# Side-chain swaps in a minibinder against a DUF4031 domain-containing protein

The target was a DUF4031 domain-containing protein.

Target sequence: MTVYIDPPNWPGHGRMWSHLVSDVSYDELHAFAEESGVPRRAFERDHYDIPSHRYADLVAAGAVEVGSREVVRLLHAAGLRRRKGGGRGQGQEAASSSSSPRRL

Starting binder: MEEEIKKFLKEFFKKLSKAKTKEEYEEIGEDFLDYIEEYSGFDENELKEMKKLLSKKEREEIKDFIANFALNSGYDDEEELEKIFRVLQ

In silico complex, binder last:
Amino acid sequence: MTVYIDPPNWPGHGRMWSHLVSDVSYDELHAFAEESGVPRRAFERDHYDIPSHRYADLVAAGAVEVGSREVVRLLHAAGLRRRKGGGRGQGQEAASSSSSPRRL
Amino acid sequence: MEEEIKKFLKEFFKKLSKAKTKEEYEEIGEDFLDYIEEYSGFDENELKEMKKLLSKKEREEIKDFIANFALNSGYDDEEELEKIFRVLQ
Repeated sequence: MTVYIDPPNWPGHGRMWSHLVSDVSYDELHAFAEESGVPRRAFERDHYDIPSHRYADLVAAGAVEVGSREVVRLLHAAGLRRRKGGGRGQGQEAASSSSSPRRL
Repeated sequence: MEEEIKKFLKEFFKKLSKAKTKEEYEEIGEDFLDYIEEYSGFDENELKEMKKLLSKKEREEIKDFIANFALNSGYDDEEELEKIFRVLQ
């Protein structure tokens, strides 16, 4: 099992965030997250959101450091990329509020 | 055309340097994709002109930003993403 993490460069809730993914399966990603103390609620479609203060811990636990482009490529190549319905023009009905994590 | 692209890029990096929230970052990503899709969807020629105006560091920054945007927003037009990553190499 190999999991991958990108630098914590995306803002949210006053913090910076990384994405933790597997190139094998969601089940292996969940197992790694559980062993590393990452709560299941941080899972979003195809990745875990990892706050910057946990980044070094996950690398020490075995997550492989990659850039964000490689995360996208790994998910695509493994068939694990989970797109939101409607694409980026999606502001129509799914954006009725900003409570959904898949919203722009 | 060249001056219009320079103006867009200046505003893009200015907004990105000031953005603090998830919502601001998402808007910047939407604006970038809207710009390159302006008339009939993805325009590879506009990306090629952008490349001429960007340093290597800036090209890497845009590609990383767009990858992050896709991951967080759920945007996944694989063909469009691959064109952006390929052309701004």

However plausible they seem, the structures and binding effects described here were all computed, not measured.

(1) The first mutant combined K22H, D34N and D76N. The binder's Lys22 grazed target Trp10, while its Asp34 and Asp76 formed salt bridges with target Arg88 and Arg81, respectively. In predicted binding, the mutant was superior to the start and became the incumbent. In a shifted pose, His22 hydrogen-bonded to target Trp10 and Asn34 to target Arg88, while Asn76 lay against target Arg81 and Arg83. Binder Glu78 took over the Arg81 salt bridge. No single swap could be credited.

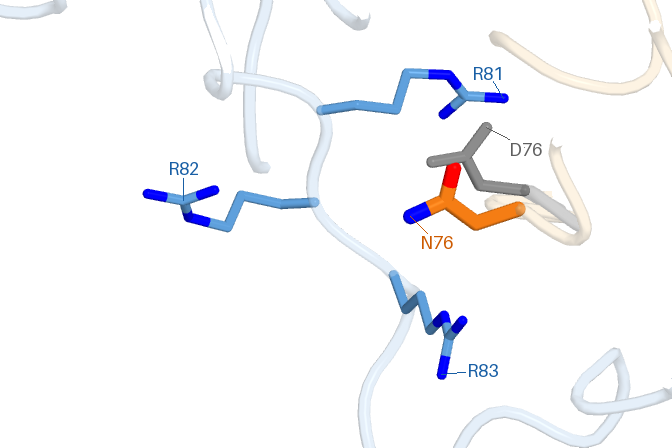
D76N near target Arg81, Arg82 and Arg83, with the old binder laid onto the new pose (old side chain gray, new one orange, target residues blue). Only one of the repeated predictions is pictured each time, with dashes for its possible hydrogen bonds; only those that persist from model to model count as bonds in the text.

(2) N34F and E78K replaced the asparagine bonded to target Arg88 and the glutamate touching target His76 and Arg81. In this variant, modelled recognition of the target was far poorer. Phe34 found no stable partner, and Lys78 kept the His76 contact but lost the salt bridge. A positive charge near Arg81 may have contributed.

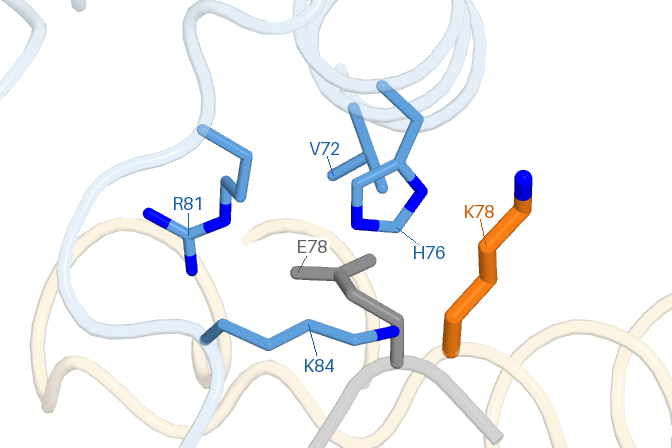
E78K with target Val72, His76, Arg81 and Lys84.

(3) E37Q, Y39N and N68Y came together. Binder Glu37 paired with target Arg88, Tyr39 had no lasting contact, and Asn68 rested on target Trp10 while hydrogen-bonding to target Ser68. Upon these swaps, the complex was predicted to form far less readily. No reliable pose emerged, so crowding by the bulky Tyr68 was only a plausible explanation.

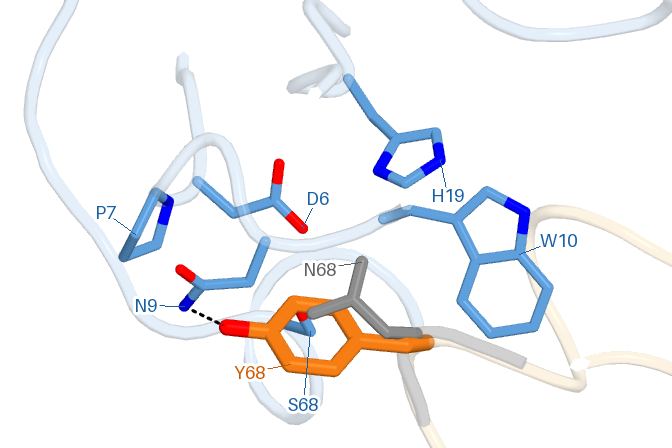
N68Y among target Asp6, Trp10, His19 and Ser68.

(4) G41Q changed a loop residue without steady target contact, while K63W and F85D changed side chains lying against target Arg69. Incorporating them was expected to reduce affinity sharply. Trp63 still touched Arg69 and Asp85 formed a salt bridge with it, but binder Glu60 and Asp64 lost theirs. The new charge pair perhaps could not replace phenylalanine's nonpolar packing.

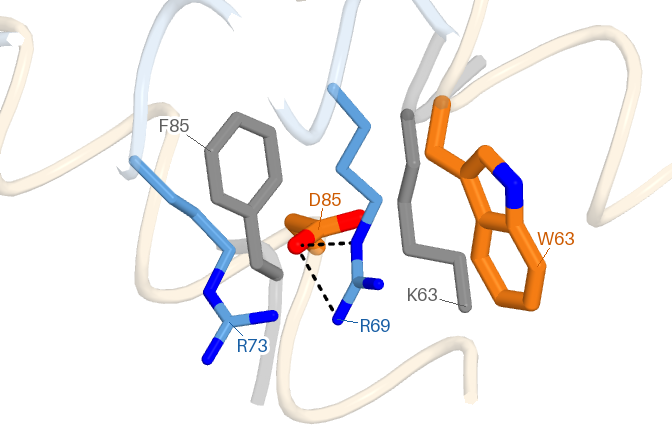
F85D and K63W beside target Arg69 and Arg73.

(5) Y39R alone replaced a tyrosine that made no persistent contact with the target. In computed binding, the mutant was about on par with the incumbent, which was retained. Arg39 found no partner either, suggesting that this position mattered little to the interface.

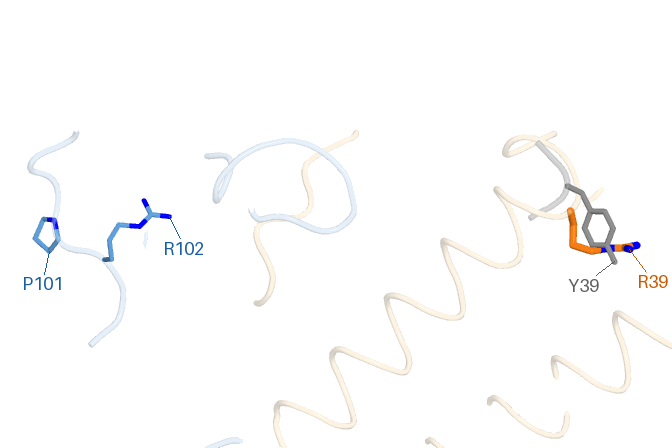
Y39R with target Pro101 and Arg102.

(6) T21M altered a loop threonine that only brushed target Pro11. Predicted recognition was poorer in this variant. Methionine touched Pro11 just as lightly, and binder Ala70 regained a backbone hydrogen bond to target Arg81, so the contacts did not explain the decline.

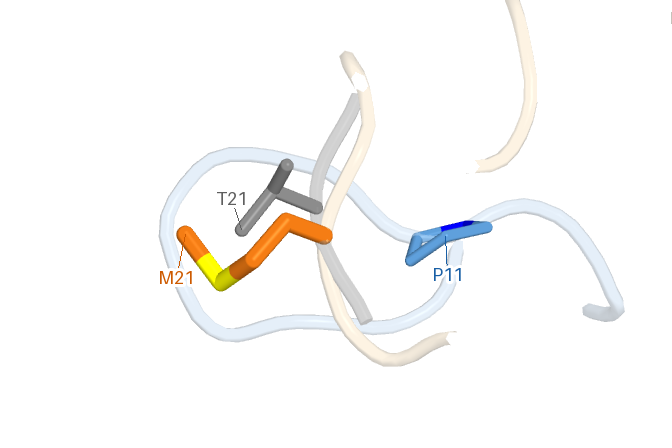
T21M next to target Pro11.

(7) H22K, K63V and N68H changed the binder's hydrogen-bond partner for target Trp10, its lysine beside target Arg69, and its asparagine at target Trp10 and Ser68. With these swaps, the modelled complex formed much less readily. The binder could not be placed with confidence. As in mutant 3, suspicion fell on replacing Asn68 with a ring, though the other swaps could have shared the blame.

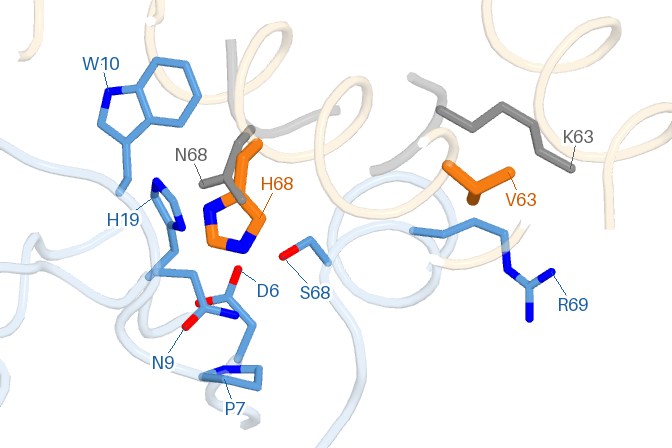
N68H and K63V with target Trp10, His19, Ser68 and Arg69.

(8) Y39F came with F65Y and L71K. Binder Tyr39 lacked a partner, Phe65 leaned on target Trp10, and Leu71 nestled against target His19, Val71 and Val72. Incorporating the set was predicted to cut affinity severely. No trustworthy pose remained, and the likeliest cause was a charged lysine facing that largely nonpolar patch.

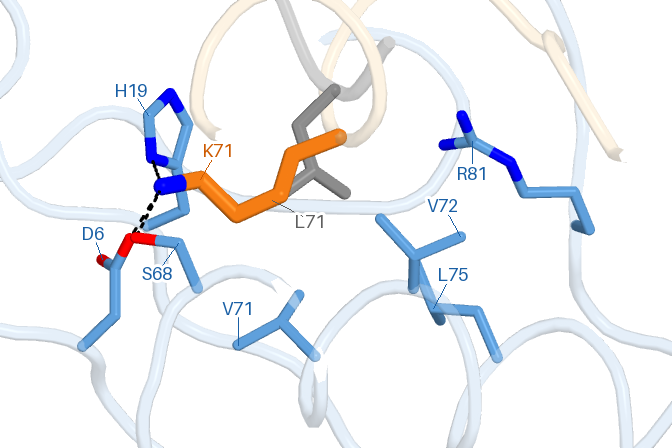
L71K among target His19, Val71, Val72 and Leu75.

(9) N76G removed a loop side chain that lay against target Arg81 and Arg83. In predicted binding, this made the binder superior to the incumbent, and the swap was carried forward. The pose shifted, and the backbones of binder Gly76 and Ala70 hydrogen-bonded to Arg81. Binder Leu71 gained packing against target Ser68, as did binder Asn72 against target His19. Glycine can adopt backbone angles that strain other residues, which may have let the loop and neighbouring helix settle closer.

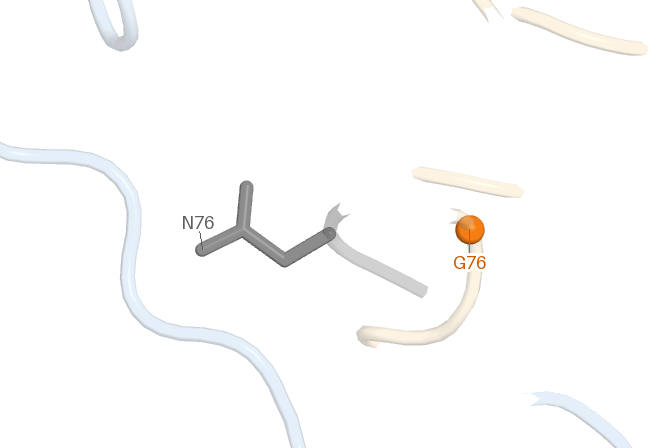
N76G, with the old binder laid onto the new pose and no target residue near enough to draw.

(10) N68D and G76D put aspartates in place of the asparagine bonded to target Ser68 and the glycine bonded to target Arg81. Computed recognition was much poorer in this mutant. Asp68 lost the Ser68 bond and sat near the like charge of target Asp6. Asp76 gained a salt bridge to target Arg83, but binder Asp77 lost its own, and the glycine's backbone bond disappeared. Both repulsion and a less pliable loop probably hurt.

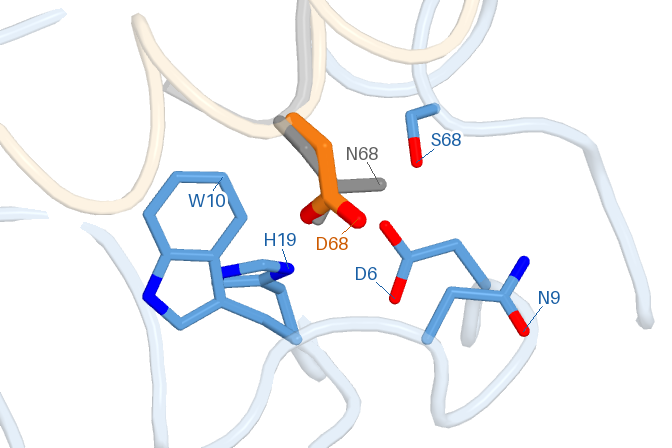
N68D with target Asp6, Trp10 and Ser68.

(11) L33Y, G74Y and Y75E were tried together. Binder Leu33 touched target Arg88, Gly74 made a backbone-to-backbone hydrogen bond with target Lys84, and Tyr75 lay against Lys84 while its backbone bonded to target Arg81. After these swaps, the complex was expected to form less readily. Tyr33 had no steady contact, Tyr74 merely skimmed the target, and the Glu75 backbone bonded to target Arg83 instead. The loop's original fit may have depended on glycine at position 74.

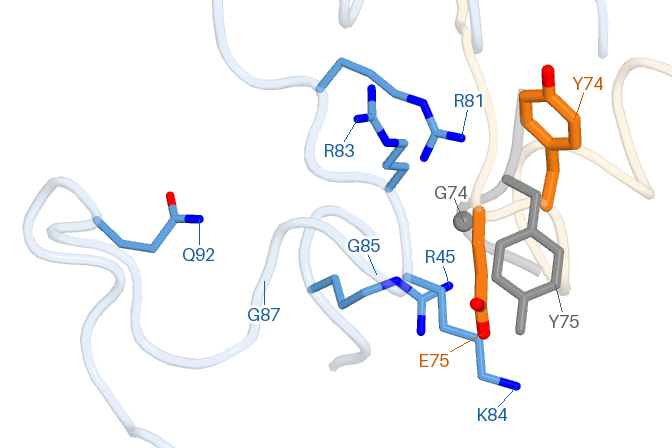
Y75E and G74Y with target Arg81, Arg83 and Lys84.

(12) H22W and A67V enlarged the histidine bonded to target Trp10 and the alanine tucked against target Ser68 and Arg69. Incorporating both greatly reduced predicted affinity. Trp22 touched target Trp10 and His13 but lacked the hydrogen bond. Val67 kept alanine's neighbours, yet the pose moved and the contacts around Arg69 were rearranged. Either site may have had little room for added bulk.

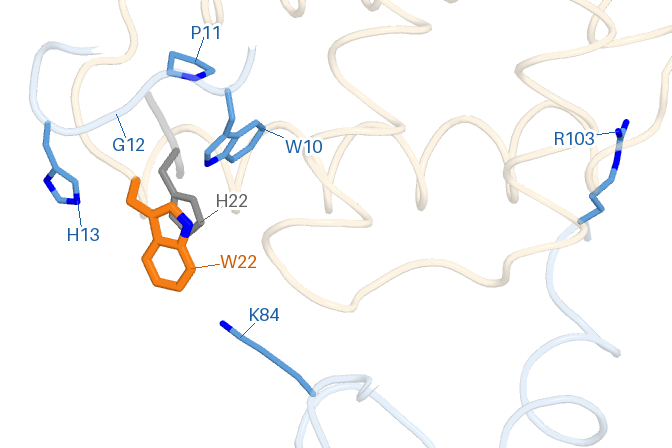
H22W near target Trp10, Pro11, Gly12 and His13.

(13) E26I and D77W replaced a glutamate that grazed target Trp10 and an aspartate paired with target Arg83. In modelled binding, the mutant was far inferior to the incumbent. Ile26 packed against Trp10, but Trp77 found no lasting contact, and binder Asn72 and Gly76 lost backbone bonds to target Arg45 and Arg81, respectively. The large ring may have displaced the loop.

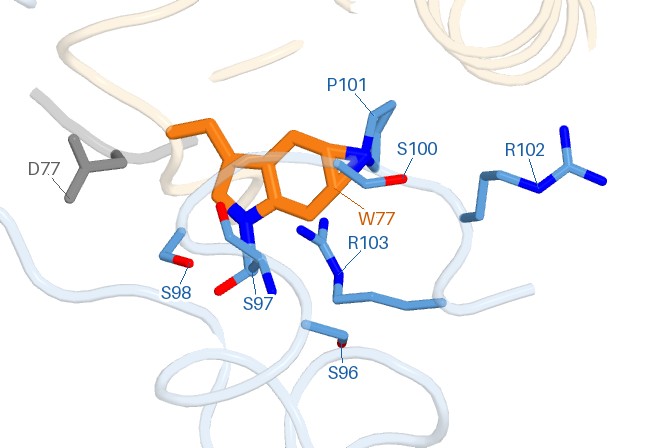
D77W with target Ser96, Ser97, Ser98 and Ser100 through Arg103.

(14) K63I and D77E changed the lysine lying against the like-charged target Arg69 and the aspartate salt-bridged to target Arg83. Predicted recognition was better in this variant, which became the incumbent. Ile63 packed against Arg69 and binder Gln89 gained a hydrogen bond to it, although binder Glu60 and Asp64 lost their salt bridges there. Glu77 touched the target only lightly. Relief of charge repulsion was a plausible reason, but neither swap was tested alone, and tryptophan and valine had also removed that charge in mutants that fared badly.

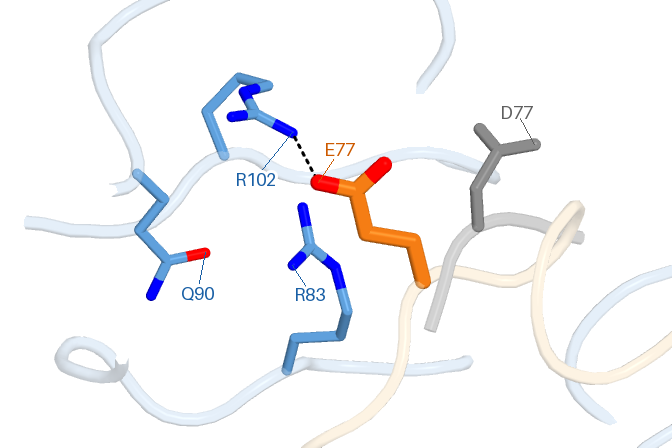
D77E with target Arg83, Gln90 and Arg102.

(15) N34E altered an asparagine that by now had no steady contact with the target. Upon this swap, the computed complex formed far less readily. Glu34 had no partner either, but the pose shifted and binder Asn72 lost a hydrogen bond to target Trp10. The local contacts did not account for so large an effect.

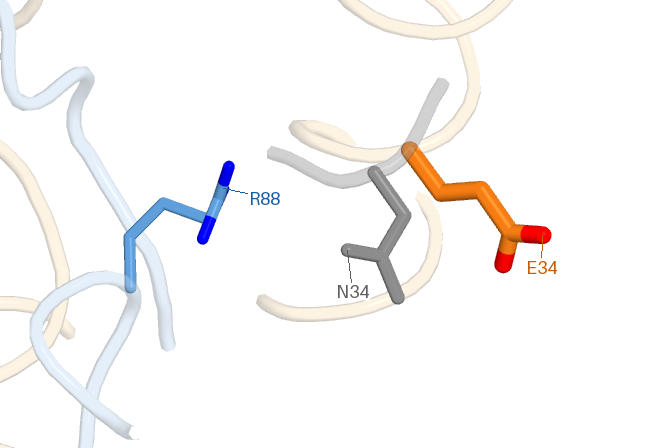
N34E with target Arg88.

(16) A70Y and Q89E replaced the alanine whose backbone bonded to target Arg81 and the terminal glutamine bonded to target Arg69. Incorporating them was expected to lower affinity greatly. Tyr70 reached target Val72, His76 and Arg81, and Glu89 formed a salt bridge with Arg69. However, binder Asn72, Gly74 and Tyr75 lost hydrogen bonds to target Trp10, Lys84 and Arg81, respectively. The new contacts apparently came at the expense of the wider fit.

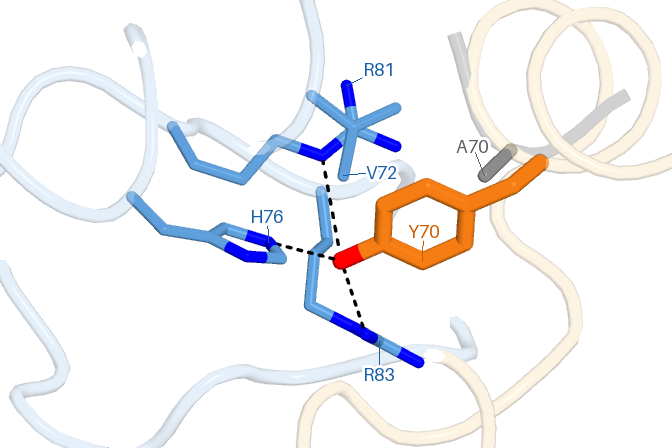
A70Y among target Val72, His76, Arg81 and Arg83.

The best design overall was mutant 14, which carried K22H, D34N, K63I, D76G and D77E relative to the start. Its predicted binding was far better than the starting binder's, and its interface was modelled with confidence.

Final binder: MEEEIKKFLKEFFKKLSKAKTHEEYEEIGEDFLNYIEEYSGFDENELKEMKKLLSKKEREEIIDFIANFALNSGYGEEEELEKIFRVLQ

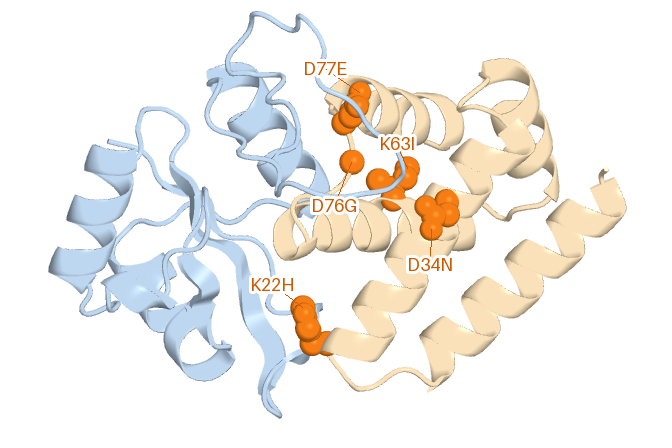
The whole final complex, with the target pale blue, the binder pale orange and the side chains that differ from the start as orange spheres.

The predictions favored an interface built on the binder's fourth helix and the loop after it. Binder Tyr25, Phe65 and Phe69 offered aromatic rings to target Trp10, while His22 and Asn72 offered it hydrogen bonds. Binder position 68 suited a small, neutral amide that could bond to target Ser68, and position 71 suited leucine against target Val71 and Val72. Target Arg69 was best met by uncharged binder residues: Ile63, Ala67, Phe85 and Gln89. In the loop, binder Gly74, Tyr75 and Gly76 held target Arg81 and Lys84 through backbone hydrogen bonds, supported by the salt bridge from binder Glu78 to Arg81.

The predictions disfavored rings or negative charge at binder position 68, charge at 71 or 85, lysine at 78, and added bulk at 67, 70, 74 or 76, along with tryptophan at 22 or 77. Most of these warnings came from combined swaps and remained tentative, whereas the benefit of Gly76 and the costs of Met21 and Glu34 were seen in isolation. Although the target site was rich in arginine, an extra salt bridge did not reliably help, and the predictions tended to favor keeping the loop's backbone close to the target.